The binder, a nanobody (VHH), covers a surface of a DUF2226 domain-containing protein from Stygiolobus where a helix rich in hydrophobic side chains lies beside an exposed strand, with charged residues around the rim. All structures here are predicted, and every effect on binding is computed from a model's assessment of the interface, not measured.

Target sequence: MVELKNDERIFRFVMKFIELREKLGDNLIKVTLEENKNEIVVYVRDKVDFTIDSVKFKSIKEELKEKLTQINGVRKVIFEENKVKVFVDKIYPELFETVSVTVYEIGKEFGEEIEWEIEEIT

Starting binder sequence: QVQLQESGGGLVQAGGSLRLSCAASGTFFFILSMGWYRQAPGKERELVASIIIPGKTNYADSVKGRFTISRDNAKNTVYLQMNSLKPEDTAVYYCAVEVLKDDDFLDMYRYWGQGTQVTVSS

Structure prediction before any mutation:
Amino acid sequence: MVELKNDERIFRFVMKFIELREKLGDNLIKVTLEENKNEIVVYVRDKVDFTIDSVKFKSIKEELKEKLTQINGVRKVIFEENKVKVFVDKIYPELFETVSVTVYEIGKEFGEEIEWEIEEIT
Amino acid sequence: QVQLQESGGGLVQAGGSLRLSCAASGTFFFILSMGWYRQAPGKERELVASIIIPGKTNYADSVKGRFTISRDNAKNTVYLQMNSLKPEDTAVYYCAVEVLKDDDFLDMYRYWGQGTQVTVSS
Repeated sequence: MVELKNDERIFRFVMKFIELREKLGDNLIKVTLEENKNEIVVYVRDKVDFTIDSVKFKSIKEELKEKLTQINGVRKVIFEENKVKVFVDKIYPELFETVSVTVYEIGKEFGEEIEWEIEEIT
Repeated sequence: QVQLQESGGGLVQAGGSLRLSCAASGTFFFILSMGWYRQAPGKERELVASIIIPGKTNYADSVKGRFTISRDNAKNTVYLQMNSLKPEDTAVYYCAVEVLKDDDFLDMYRYWGQGTQVTVSS
């Protein structure tokens, strides 16, 4: 089982994980250490209103909103529980595919399956 | 990659006791935490108890003093001893584990059991 005494990197990660779980509860999706190991990236559902030294937060809802609203033809993005609704001017195959790929890529980054719908604005 | 086998749920009269078990198997480097969540019909899932290491346990206020979480690292198994059960404890109880998949990239992943029904009758 354990090399915690002999691997300071793992020990520091575990201690940081304990702190993050206590502060974030169920908002916490996952925690990763960047390749250069200078920064911990914490993936959350809703954005947080605090900071932690050497921690970068990424919110799945903020990423979805930012990325989806940048797609030409997307006018509004609404979140309902675990579903994202994407409102567009008109549904056509290329737009649908772009939205689909965008949602999939964000889901892959966060390790989450994202339910989504697309609708035309009336 | 990680499979969870839950057991121990069922029907019990108020004041009674149940012991839930959850064994983790599969491919992983290190189990960071193990815990239990519950969800009653029409309510959001809530944390019941979690354990990272001996001495680092967390309990929902509603179960403190009545429930005890423990962990057998040799068997990769977590237990929830539930005493003095109340009708309000009726819910589906889900085992959850958080793991590191390898020691080079410290990425945390969470896995869920399928759930076990606990019903407390008065």

Residues are numbered sequentially along each chain, not by an antibody scheme. At the start, all three binder CDRs meet the target helix carrying F13, F17, I18 and R21, and CDR3 also runs along the target strand from K30 to L33. Each design is made from the running best and compared with it.

The first design is D103E/R110W, both in CDR3. Binder D103 makes a backbone hydrogen bond to target R9, and R110 lies near the like charge of target R21. The pair is computed to be unfavorable. The model cannot place the variant reliably, so the contacts do not show which substitution is responsible.

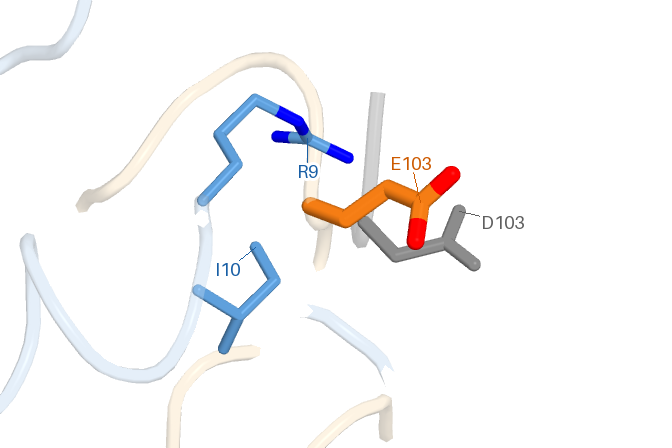
D103E beside target R9 and I10, with the old side chain in gray, the new one in orange and target residues in blue. The close-ups each come from a single predicted structure, whose polar contacts are dashed; the text follows the consensus of the predictions, so the two can differ.

L100R replaces a CDR3 leucine that rests against target F13. This substitution is computed to be unfavorable, with no dependable binding geometry. A charged side chain is probably a poor substitute for a compact nonpolar one on this hydrophobic stretch of helix.

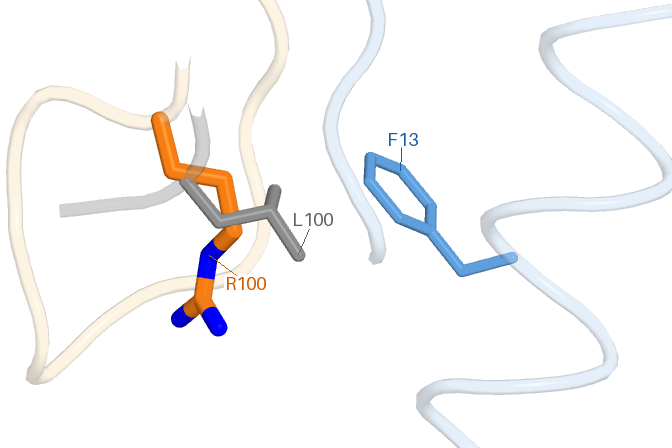
L100R next to target F13.

In L106Y/R110Q, the binder exchanges the CDR3 leucine nestled among target R9, I10, F13 and L33, along with the arginine near target R21. The computed effect is unfavorable, and the binder's placement becomes uncertain. Tyrosine may be too large or polar for the space between helix and strand, although R110Q could also contribute.

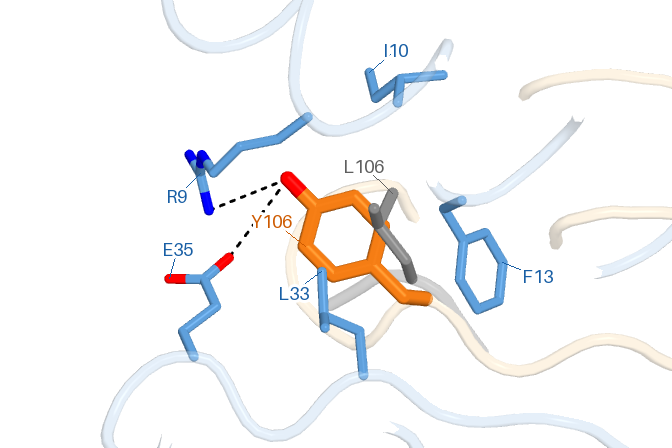
L106Y among target R9, I10, F13 and L33.

L32F/I52M alters CDR1 L32, which touches target F17, and CDR2 I52, which touches target F17 and I18. The pair is computed to be about neutral and is not carried forward. The binder shifts, bringing F32 against target V14 and I18 and leaving M52 on target I18. Binder M108 gains contact with target F13 and D107 gains a hydrogen bond to target T32, but F29 leaves target I10 and K56 loses its salt bridge with target E22. Gains and losses plausibly cancel.

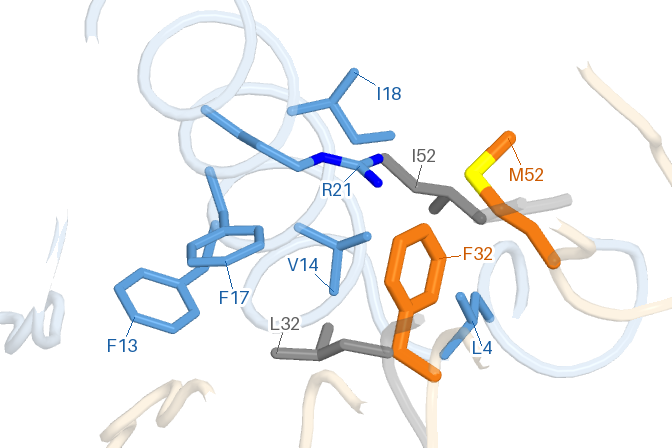
L32F/I52M with target V14, F17, I18 and R21.

F30V/E98I shrinks a CDR1 residue lying on target M1 and replaces a CDR3 glutamate that touches target F17 and forms a salt bridge with target R21. Together the substitutions are computed to be unfavorable. No trustworthy complex emerges. Isoleucine cannot keep the salt bridge and valine has less reach than phenylalanine, and either loss might matter.

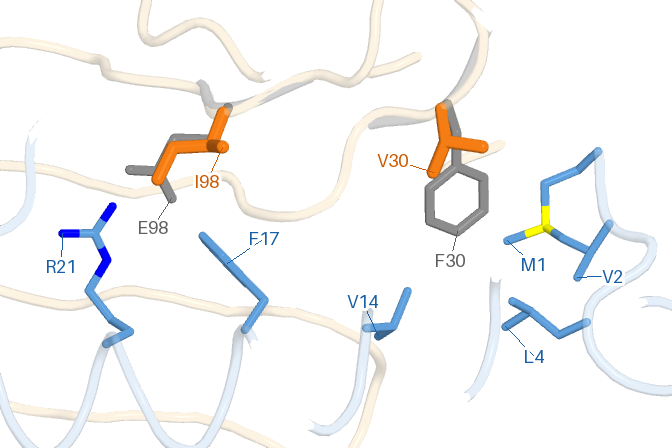
F30V/E98I laid onto the earlier design's pose, with target M1, L4, F17 and R21.

L106F/D107M changes adjacent CDR3 residues, the leucine contacting target R9, I10, F13 and L33 and the aspartate lying against target T32. The design is computed to be unfavorable, so the starting sequence remains the running best. Its interface is poorly defined. A ring may crowd the leucine's site, or methionine may suit the threonine less well than a polar residue does.

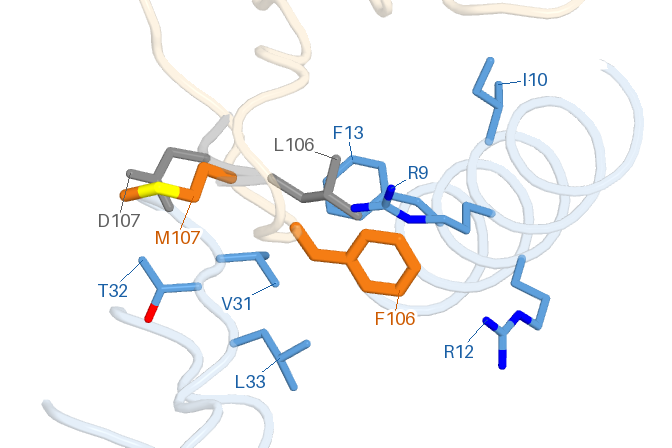
L106F/D107M with target R9, F13, T32 and L33.

S33F/E98Y replaces a CDR1 serine that only grazes target F17, and the glutamate that contacts target F17 and pairs with target R21. This combination is computed to be favorable and becomes the running best. Binder F33 lies against target R21, while Y98 contacts target F17, R21 and L28 and hydrogen-bonds to the L28 backbone. Framework Y37 gains a hydrogen bond to target R21, and binder R110 no longer sits near that arginine. Aromatic packing around target R21 appears to outweigh the lost salt bridge, though neither substitution can be credited alone.

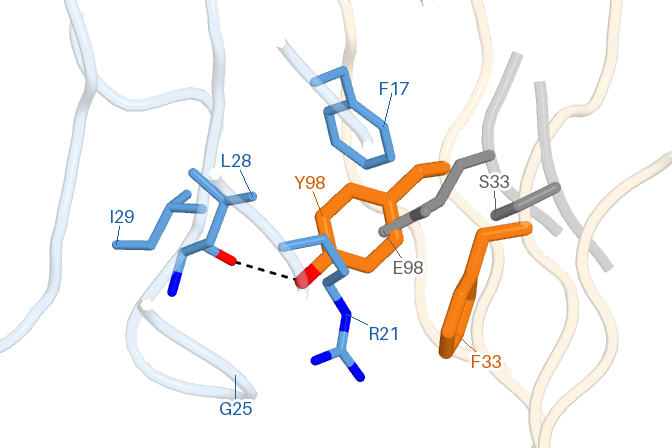
S33F/E98Y with target F17, R21 and L28.

I53L/D107E combines a change at a CDR2 position lacking any consistent target contact with a longer acid in place of the aspartate on target T32. The result is computed to be favorable, and both substitutions are carried forward. Binder L53 still has no stable partner, and E107 still rests on target T32, so the contacts do not explain the gain.

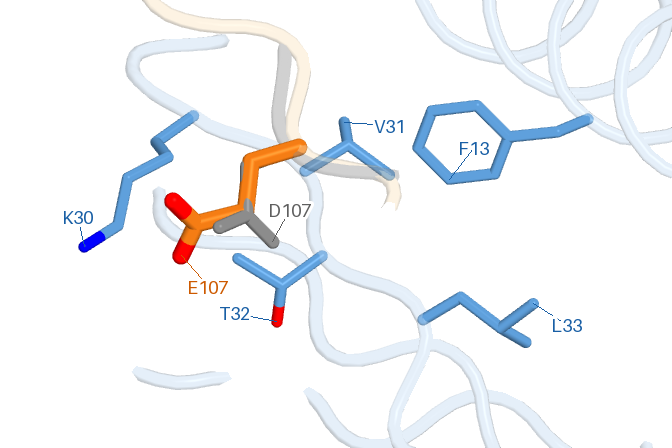
D107E beside target K30, V31, T32 and L33.

Y98R/R110K changes the tyrosine set against target F17, R21 and L28, together with binder R110. In the running best, this arginine hydrogen-bonds to the backbone of target D26 and L28, meets target I29 through packing and a main-chain hydrogen bond, and forms a salt bridge with target E112. The pair is computed to be strongly unfavorable, and the model settles on no clear arrangement. Arginine at 98 would probably repel target R21, and lysine may not reproduce the hydrogen bonds of a guanidinium group.

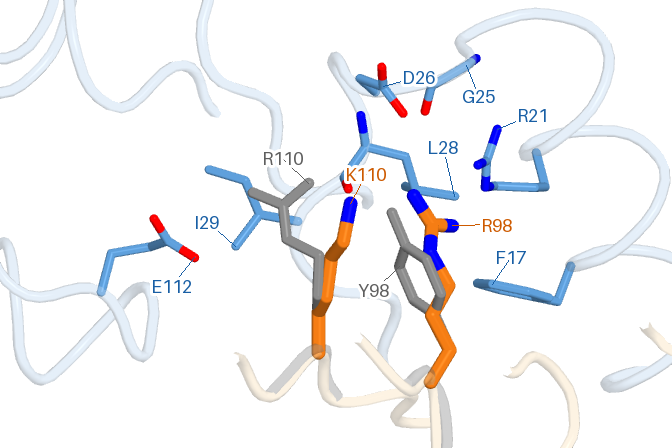
Y98R/R110K laid onto the earlier design's pose, with target F17, R21, D26, L28 and E112.

E107N puts a shorter, uncharged amide in place of the glutamate on target T32. Computed binding is essentially unchanged, and the running best keeps E107. The asparagine retains the contact with target T32, although binder R110 loses its main-chain hydrogen bond with target I29. A negative charge therefore seems unnecessary at position 107.

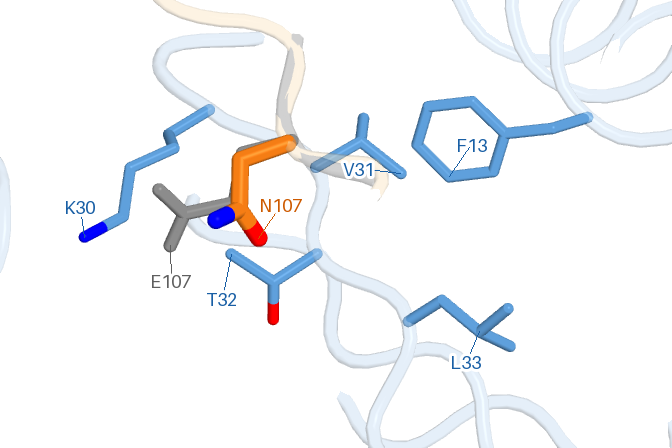
E107N beside target K30, V31 and T32.

L106V shortens the leucine that fits among target R9, I10, F13 and L33 and shares a main-chain hydrogen bond with the last of these. On its own, the substitution is computed to be strongly unfavorable, leaving no reliable bound structure. Valine likely cannot reach far enough to fill the site. Taken with the paired designs carrying tyrosine or phenylalanine here, this suggests a narrow preference for leucine's size and shape.

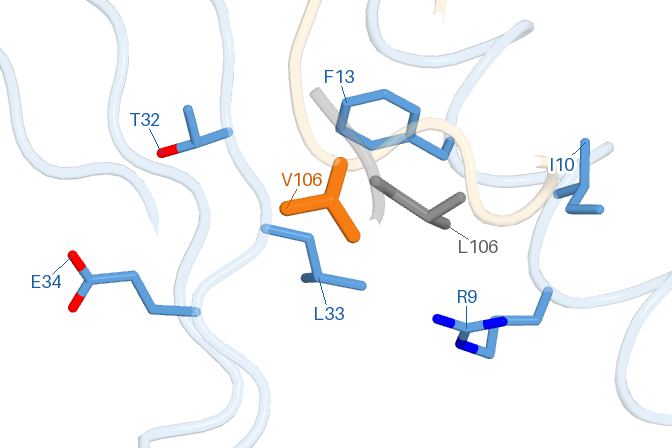
L106V laid onto the earlier design's pose, with target R9, I10, F13 and L33.

L32Y/R110Q replaces the CDR1 leucine now touching target V14 and F17, and the arginine engaging target D26, L28, I29 and E112. The computed effect is strongly unfavorable, and the binder's position is unresolved. Glutamine cannot form the salt bridge, and a tyrosine hydroxyl may be awkward on a nonpolar patch where phenylalanine was tolerated alongside I52M. The two effects cannot be separated.

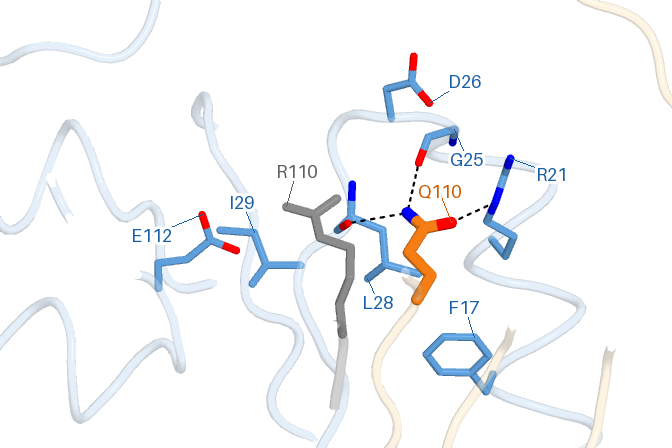
R110Q with target D26, L28, I29 and E112.

E107L swaps the glutamate against target T32 for a branched hydrocarbon side chain. It is computed to be strongly unfavorable, and the model offers no dependable interface. Since aspartate, glutamate and asparagine are all accommodated, the likely requirement is a polar side chain next to the threonine. The earlier paired design containing D107M is consistent with that reading.

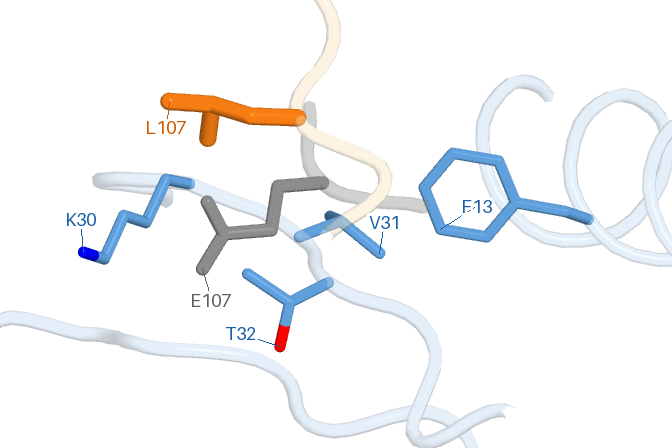
E107L beside target K30, V31 and T32.

M108I changes a CDR3 methionine that lies on target F13 and F17 while its backbone hydrogen-bonds to that of target V31. The substitution is computed to be strongly favorable and joins the running best. Isoleucine keeps all of these contacts. Elsewhere, binder F33 gains target F17 and I52 gains target R21, while L106 loses target I10. A less flexible, beta-branched side chain may steady the pairing with the target strand while still covering both phenylalanines.

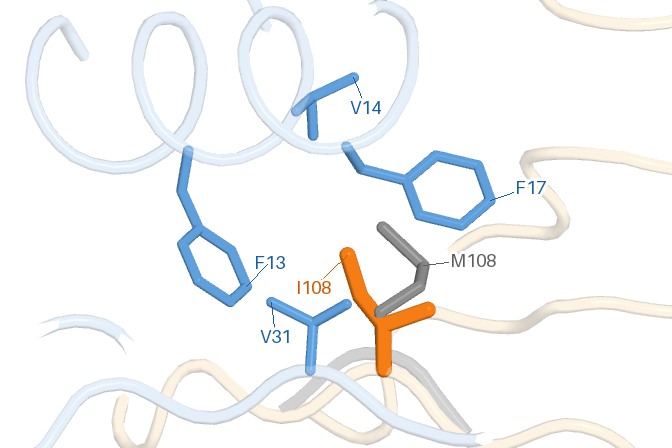
M108I with target F13, V14, F17 and V31.

D103Q/R110G alters the aspartate with a backbone hydrogen bond to target R9 and removes the side chain of the arginine engaging target D26, L28, I29 and E112. This design is computed to be unfavorable and is not kept. Binder Q103 preserves the bond to target R9, whereas G110 only brushes target I29. Binder E107 gains a salt bridge with target K30, Y109 bonds to the backbone of target G111, and L106 regains target I10. These additions apparently fail to offset the lost arginine network, the likelier cause, although R110G is not tested alone.

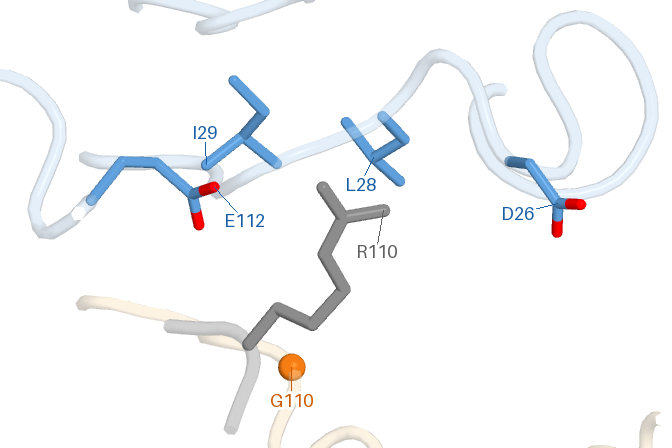
R110G with target D26, L28, I29 and E112.

The best design overall is S33F/I53L/E98Y/D107E/M108I. It is computed to be far more favorable than the start, and its interface is predicted with confidence.

Final binder sequence: QVQLQESGGGLVQAGGSLRLSCAASGTFFFILFMGWYRQAPGKERELVASIILPGKTNYADSVKGRFTISRDNAKNTVYLQMNSLKPEDTAVYYCAVYVLKDDDFLEIYRYWGQGTQVTVSS

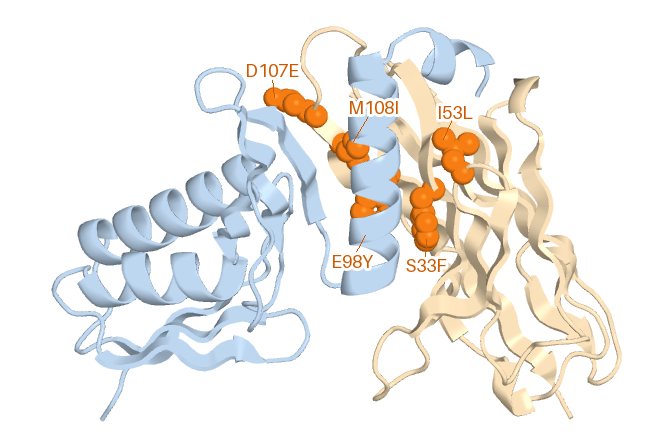
The final complex, with the target in pale blue, the binder in pale orange and side chains that differ from the start as orange spheres.

The predictions favor a binder that covers the target helix with nonpolar side chains while CDR3 pairs, backbone to backbone, with target I29, V31 and L33. Leucines at binder positions 100 and 106 and isoleucine at 108 gather around target F13, with I108 and L32 also covering target F17. Around target R21, the favored arrangement is the aromatic pair F33 and Y98, supported by binder Y37 and I52. At the rim, binder position 107 is best kept polar, with or without a charge, and position 110 is best kept as arginine, which reaches both the target backbone and target E112, though every replacement there comes with a second substitution. The clearest changes to avoid are arginine at 100, a shorter side chain at 106 and a hydrophobic one at 107. Paired designs also argue, less directly, against aromatic rings at 106 and against isoleucine or arginine at 98.